# Mutational analysis of an antibody Fv designed against a RelE/ParE family toxin

The target was a type II toxin-antitoxin system RelE/ParE family toxin from an Erysipelotrichia bacterium.

Target sequence: MNFRVYFSKYAYQQLNQLEEANRVLLLGWLKKNLEGTNAPRLLGHPLKNILFGHYKFVVGRFRLLILIEDKKLVVLKINETK

Starting Fv, with heavy chain (HC) and light chain (LC) each numbered sequentially: VH: EVKLEESGGGLVQPGGSMKLSCAASGFTFSNHSMDWVRQSPEKGLEWVAEIASKAYGYATNYAESVKGRFTISRDDSRSVVYLQMNNLKPEDTGIYYCTGNNLAYWGQGTTLTVSS VL: DIVLTQSPASLAVSLGQRATISCRASESLATPDYDGLNWFQQKAGQPPKFLIYAAVILYSGVPARFSGSGSGTDFSLIIHPVEEDDTAVYFCQQSHKYPWTFGGGTKLEIK

The predicted pose of the binder on its target:
Amino acid sequence: MNFRVYFSKYAYQQLNQLEEANRVLLLGWLKKNLEGTNAPRLLGHPLKNILFGHYKFVVGRFRLLILIEDKKLVVLKINETK
Amino acid sequence: EVKLEESGGGLVQPGGSMKLSCAASGFTFSNHSMDWVRQSPEKGLEWVAEIASKAYGYATNYAESVKGRFTISRDDSRSVVYLQMNNLKPEDTGIYYCTGNNLAYWGQGTTLTVSS
Amino acid sequence: DIVLTQSPASLAVSLGQRATISCRASESLATPDYDGLNWFQQKAGQPPKFLIYAAVILYSGVPARFSGSGSGTDFSLIIHPVEEDDTAVYFCQQSHKYPWTFGGGTKLEIK
């Protein structure tokens, strides 16, 4: 029942290109709020149409595109808002 | 396994009509939009029409070149999408593909030839 | 309508090397969350096969040697390492604004 957080190849590369402070922020947030969760969708906003099953998660000025399926939360893309 | 199987293609004279059918299986048909895409040597791949799922009111959209002549429809109880094509022109000639889940699923295609 | 221009029209790449296929859109395909650009592979006598959506997301079951990059108006499909099975025509397609449109295709051959 507990969900695990994974990164796609693309998102992992994005993560490694972030400044250290931001990388620590995102990883800390994911560990605290999503890793091992029973309620993976609670903090996310569902996307429609071609991205059905995908959710956006807002972490500070970052927006994470996450696919939620089975017992996995797969971070697919990291966006920085404004 | 997702399967899309088109039928109804063939030879037709300009000005004629034809109805294509597409039988779907292997996914929850009623949850997904369905599209028709055609392919010809002259024009390549061309999106033709889309019909949304029930959740989006079965909204339809058409390529400008087929508006007023083609009608897309679906029957969720039978998991079938249709394309009624009227006033056919030689430029409508091509392979017609049934597609689902925002063009992720494709059938093998059925050939339409519009010629005298 | 959004025009998608692919380049090159064809290329030949040695087995194991990198192939890069470009797609340029006549207007931005960006939304706040993703870019509405997809990639397809079509082998002779077959329907197109879905490879990449939202410019960068690999579709389930597609080998990891395929990847997408780019944003806005400029996009690339990258195949590395290239295998013999990759001989095909590759198309970009946008689902940002109706009508959906396709690029003209890029033929990839393995030397």

All structures, and all gains, losses or ties in binding, were computed rather than measured.

## 1. LC D33Q and LC Y34W

The double mutation LC D33Q and Y34W, in CDR-L1, was predicted to be strongly deleterious relative to the starting design. LC Asp33 had formed salt bridges with target Lys56 and Arg63 and a backbone hydrogen bond to target Asn79, while LC Tyr34 had rested against target Ile50 and Leu51. The mutant could not be placed reliably on the toxin. Glutamine removed a complementary charge and tryptophan added bulk, but their effects could not be separated. The starting design remained the current lead.

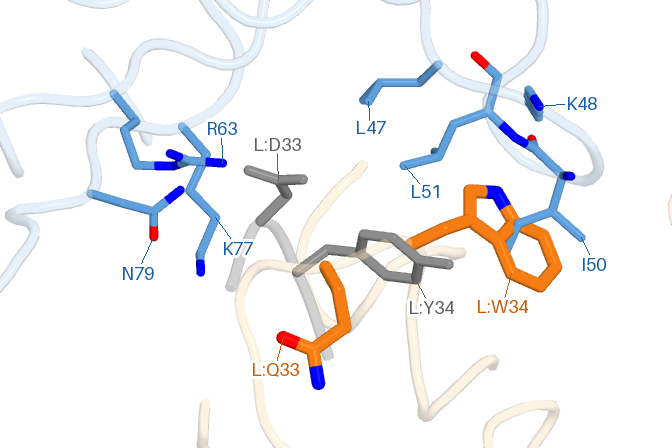
LC D33Q and Y34W overlaid on the starting pose, with old side chains in gray, new ones in orange and target residues, including Ile50, Leu51, Arg63 and Asn79, in blue. Here and below, any dashes link polar atoms that lie close in one sampled model; the text follows the consensus of the predictions, so the two can differ.

## 2. LC V56W

Predicted affinity decreased sharply with LC V56W, in CDR-L2, and the mutation was discarded. The valine had lain against Tyr10, on a target helix, and Lys77, on a target strand. No dependable model of the complex emerged with tryptophan, possibly because the space that accommodated a small branched side chain was too tight for an indole ring.

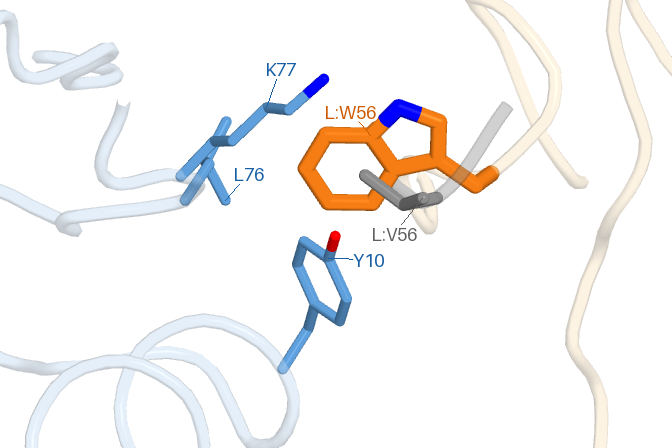
LC V56W with target Tyr10, Leu76 and Lys77.

## 3. LC Y53M

The framework mutant LC Y53M scored far below the current lead and was not kept. LC Tyr53 had contacted target Leu51 and His54 and hydrogen-bonded to the histidine, whereas the mutant had no well-defined binding mode. Methionine is hydrophobic but has neither a flat ring nor a hydroxyl, suggesting that nonpolar character alone was insufficient here.

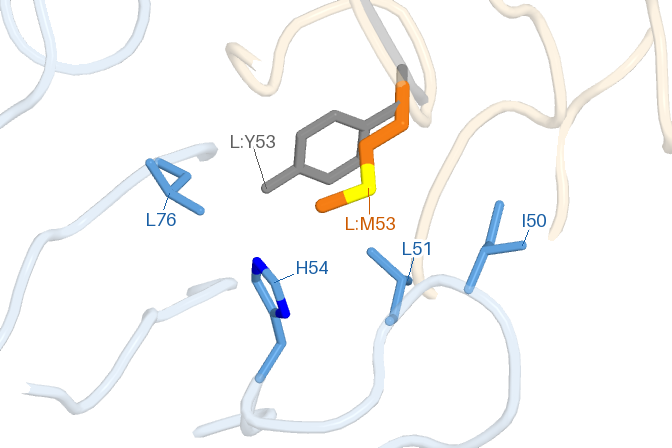
LC Y53M with target Ile50, Leu51, His54 and Leu76.

## 4. LC D35I

LC D35I, in CDR-L1, produced a large increase in predicted affinity, and this mutant became the current lead. Neither the aspartate nor the isoleucine made a persistent contact with the toxin, but the Fv shifted its position. In CDR-H3, HC Asn101 and HC Ala104 came to lie against target Leu51, and HC Asn101 gained a hydrogen bond to the backbone of target Phe52. LC Tyr34 lost its contact with target Leu51. The benefit thus appeared indirect, perhaps arising from a change in CDR-L1 that let the HC engage this target loop more fully.

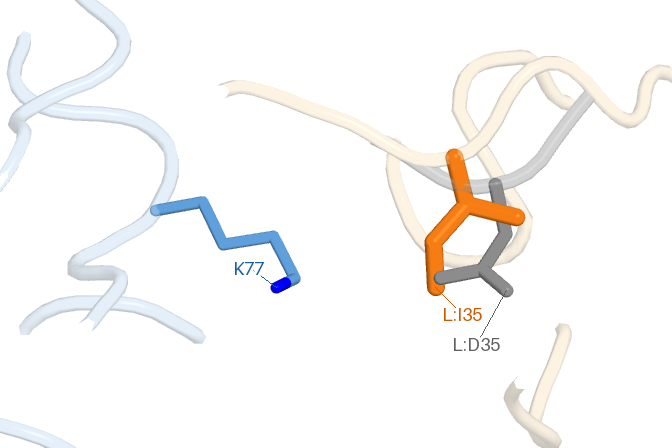
LC D35I with target Lys77.

## 5. LC Y34Q

LC Y34Q was predicted to be neutral, and the current lead was retained. In the shifted complex, LC Tyr34 had touched target Leu47 and Ile50 and hydrogen-bonded to the backbone of target Lys48. Glutamine gave up the nonpolar contacts but preserved the hydrogen bond. The ring therefore seemed dispensable in this background, at least when replaced by a polar side chain of comparable reach.

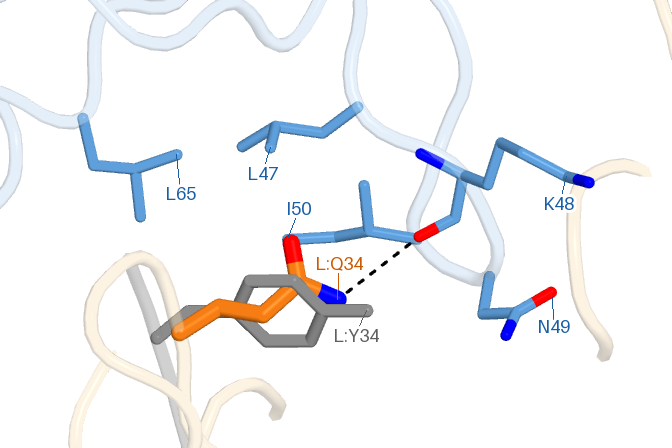
LC Y34Q with target Leu47, Lys48, Asn49, Ile50 and Leu65.

## 6. LC D33Y

LC D33Y was predicted to improve binding and was carried forward alongside LC D35I. The aspartate had contacted target Leu47 and Lys56 while maintaining its salt bridges to target Lys56 and Arg63. Tyrosine instead packed against both basic residues. The backbone hydrogen bond to target Asn79 passed from LC position 33 to LC Pro32, LC Tyr98 gained a hydrogen bond to target Lys48, and LC Tyr34 lost its bond to that residue's backbone.

Lysine and arginine have long aliphatic stems, and their charged ends can interact favorably with aromatic faces. Such contacts may have been worth more than the salt bridges, which carry a cost in removing water from charged groups.

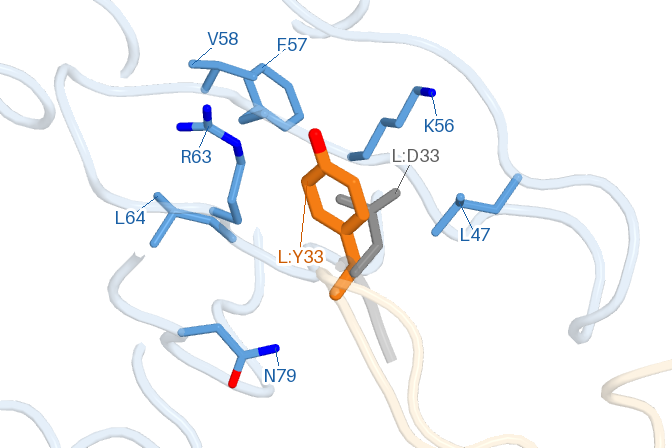
LC D33Y among target residues including Leu47, Lys56, Arg63, Leu64 and Asn79.

## 7. LC Y53M

Introduced into the updated current lead, LC Y53M was again predicted to be very harmful and was rejected. LC Tyr53 by then contacted target Ile50 as well as Leu51 and His54, and still hydrogen-bonded to the histidine. With methionine, the placement of the Fv was once more uncertain. The same result in two backgrounds suggested that gains elsewhere had not relieved the dependence on this tyrosine.

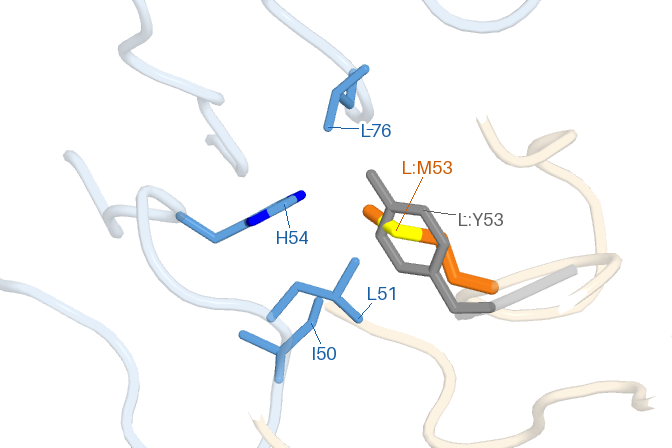
LC Y53M overlaid on the current lead's pose, with target Ile50, Leu51, His54 and Leu76.

## 8. LC Y33N

With LC Y33N, predicted affinity decreased greatly, so tyrosine was kept. Whereas the ring had lain against target Lys56 and Arg63, asparagine contacted target Leu47 and Lys56 and made a backbone hydrogen bond to target Asn79. LC Tyr34 recovered its bond to the backbone of target Lys48, and LC Tyr98 lost its bond to that lysine. The recovered bonds apparently could not compensate for a small, neutral side chain that offered target Arg63 neither a ring nor an opposite charge.

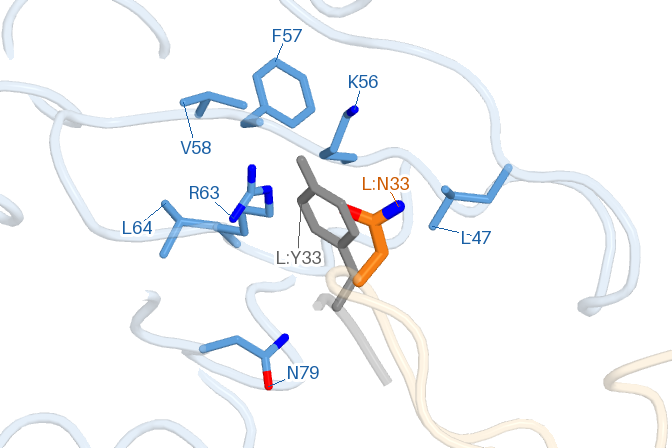
LC Y33N among target residues including Leu47, Lys56, Arg63 and Asn79.

## 9. LC Y33I

The LC Y33I mutant scored far below the current lead and was set aside. Isoleucine touched target Leu47, Lys56 and Leu65 but lacked the tyrosine's contact with target Arg63, and the hydrogen bond between LC Tyr98 and target Lys48 disappeared. Hydrophobicity alone therefore seemed inadequate. Both asparagine and isoleucine had let go of the arginine, consistent with a preference for a side chain that spanned the two basic residues.

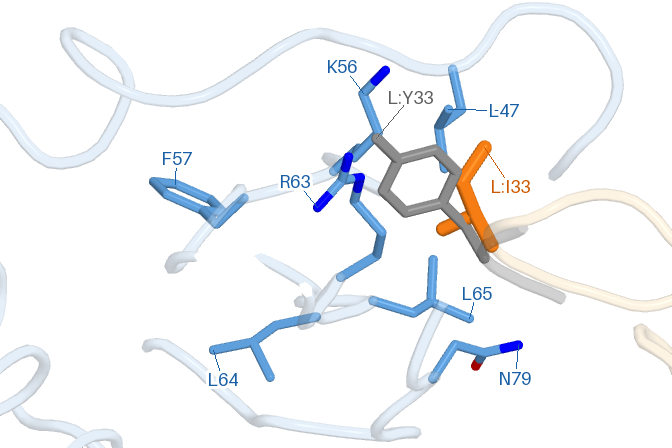
LC Y33I among target residues including Leu47, Lys56, Arg63 and Leu65.

## 10. HC A52R

HC A52R, in CDR-H2, was predicted to impair binding severely and was not adopted. The alanine had only grazed target Lys48, and the arginine mutant yielded no trustworthy bound structure. A long cationic side chain beside that lysine could have caused crowding, charge repulsion or both.

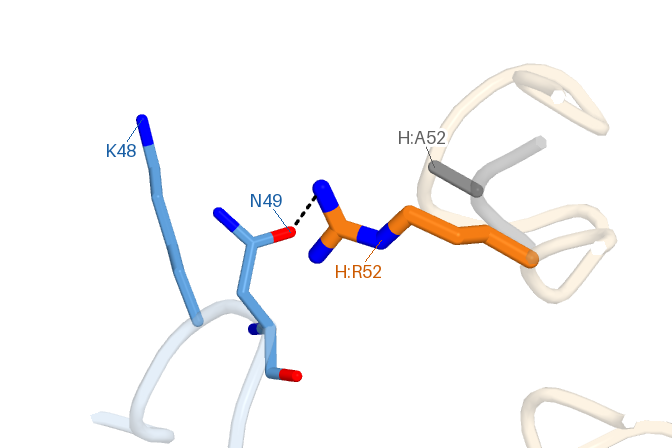
HC A52R with target Lys48 and Asn49.

## 11. HC N101R

A large decrease in predicted affinity followed HC N101R, in CDR-H3, leaving the current lead unchanged. HC Asn101 had sat against target Leu51 and hydrogen-bonded to the backbone of target Phe52. With arginine, no reliable orientation of the Fv was found. A short amide suits a close approach to a backbone, and the much longer, charged replacement probably could not fit the same geometry.

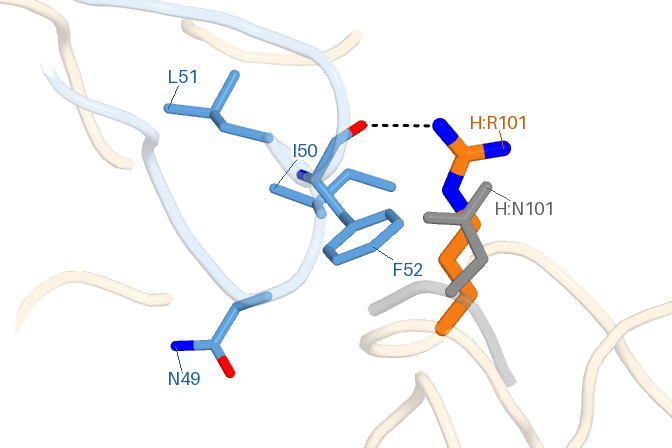
HC N101R with target Asn49, Ile50, Leu51 and Phe52.

## 12. LC Y34M and LC Y53W

Together, LC Y34M and Y53W were predicted to be highly deleterious, and neither was retained. LC Tyr34 had contacted target Leu47 and Ile50, while LC Tyr53 had covered target Ile50, Leu51 and His54. The mutant complex was too uncertain for new contacts to be assigned. Tryptophan at LC position 53 was a plausible cause, being larger than tyrosine and lacking its hydroxyl for bonding to the histidine, but a contribution from LC Met34 could not be excluded.

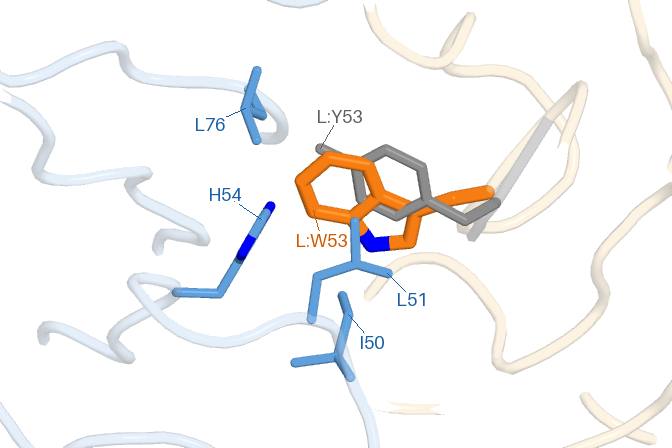
LC Y53W overlaid on the current lead's pose, with target Ile50, Leu51, His54 and Leu76.

## 13. LC P32Y

LC P32Y, in CDR-L1, was predicted to be harmful and was dropped. Tyrosine preserved the proline's backbone hydrogen bond to target Asn79 and added contacts with target Arg63 and Thr81, while LC Tyr98 lost its hydrogen bond to target Lys48. These mixed changes did not clearly explain the result. Proline restricts backbone motion, so its removal may have loosened the loop that presented LC Tyr33.

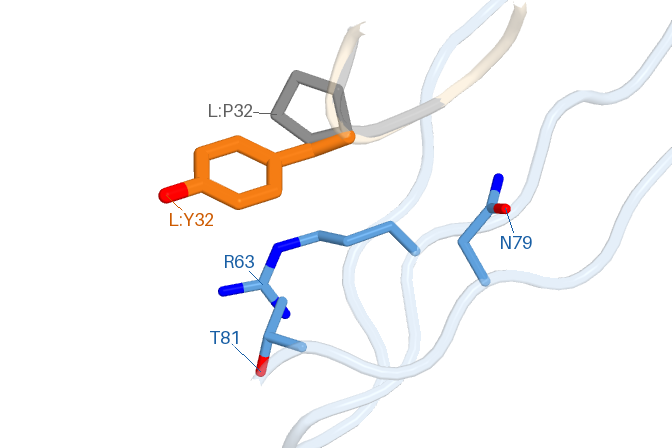
LC P32Y with target Arg63, Asn79 and Thr81.

## 14. HC S33A and LC I35D

The mutant combining HC S33A, in CDR-H1, with the reversion LC I35D scored above the current lead and replaced it. Neither position contacted the toxin consistently, before or after mutation. Elsewhere, LC Tyr33 gained a contact with target Leu64 and LC Val56 with target Lys77. The hydrogen bond between LC Tyr98 and target Lys48 was lost, suggesting that it was not essential.

The additional packing may have accounted for the gain, but neither mutation could be credited individually. Isoleucine at LC position 35, despite its earlier predicted benefit, was evidently not required in this background.

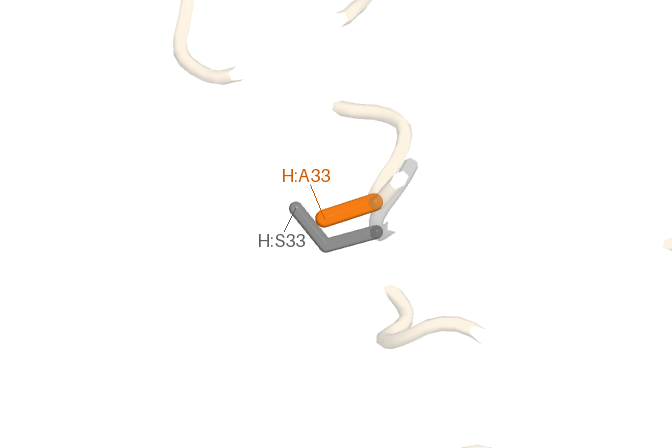
HC S33A, with no target residue near enough to be drawn.

## 15. LC Y53K

Predicted affinity decreased steeply with LC Y53K, and the current lead was kept. Lysine maintained contact with target Ile50 and Leu51 and hydrogen-bonded to the backbone of the former, but lost both the packing and the hydrogen bond that tyrosine had made with target His54.

The Fv also moved. LC Tyr34 reached target Leu51, LC Phe50 reached target Ile50, and LC Asp35 formed a salt bridge with target Lys77. Meanwhile, HC Asn31 and HC His32 separated from target Phe52, and HC Tyr56 from target Lys48. LC Tyr53 may therefore have helped to hold an orientation in which both chains engaged the toxin well.

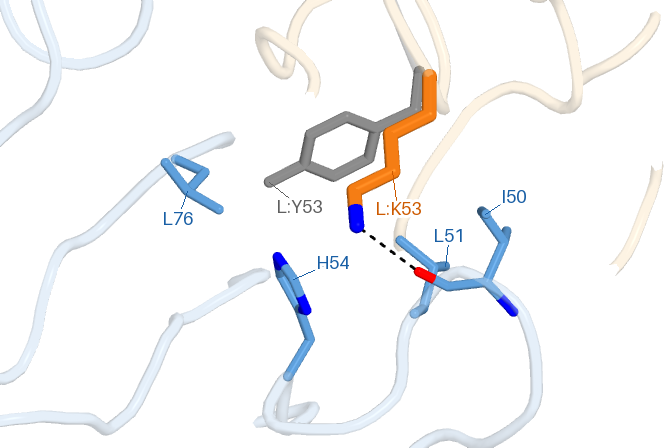
LC Y53K with target Ile50, Leu51, His54 and Leu76.

## Final design and target preferences

Mutant 14 was the best design overall, scoring far above the starting Fv with a confidently predicted interface. Because LC position 35 had reverted to aspartate, its only net mutations were HC S33A and LC D33Y.

Final sequence: VH: EVKLEESGGGLVQPGGSMKLSCAASGFTFSNHAMDWVRQSPEKGLEWVAEIASKAYGYATNYAESVKGRFTISRDDSRSVVYLQMNNLKPEDTGIYYCTGNNLAYWGQGTTLTVSS VL: DIVLTQSPASLAVSLGQRATISCRASESLATPYYDGLNWFQQKAGQPPKFLIYAAVILYSGVPARFSGSGSGTDFSLIIHPVEEDDTAVYFCQQSHKYPWTFGGGTKLEIK

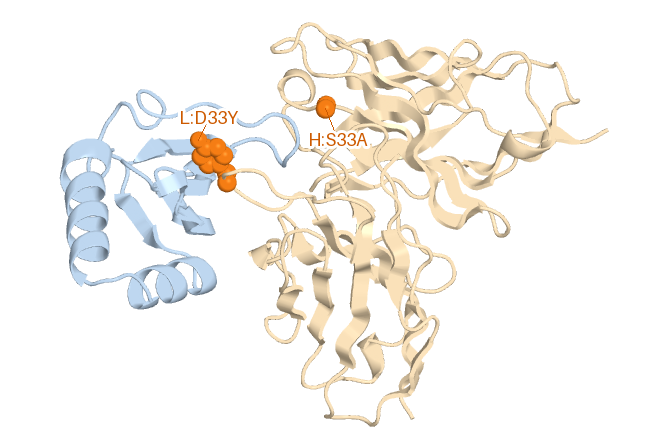
The whole final complex, with the target in pale blue, the Fv in pale orange and the side chains that differ from the start as orange spheres.

The predictions favored a binder that gripped the target loop from Leu47 to Phe52 with both chains. Target Leu51 was surrounded by HC Asn101, HC Ala104, LC Phe50, LC Tyr53 and LC Tyr59. HC Asn31 and HC His32 covered target Phe52, while HC Asn102, LC Ser95 and LC Trp100 engaged target Asn49.

The clearest preferences were for tyrosine at LC position 53, combining nonpolar packing with a hydrogen bond to target His54, and at LC position 33, where its ring against target Lys56 and Arg63 was favored over aspartate, asparagine and isoleucine. The predictions also favored a short amide at HC position 101, compact side chains at HC position 52 and LC position 56, and proline at LC position 32, although each was compared with only one alternative. LC position 34 tolerated glutamine in the one background tested, and positions without steady target contacts were worth varying because they could alter the interface indirectly.

The changes to avoid, on these predictions, were replacing LC Tyr33 or LC Tyr53, placing arginine at HC position 52 or 101 beside the target loop, and introducing a bulky aromatic side chain at LC position 32 or 56.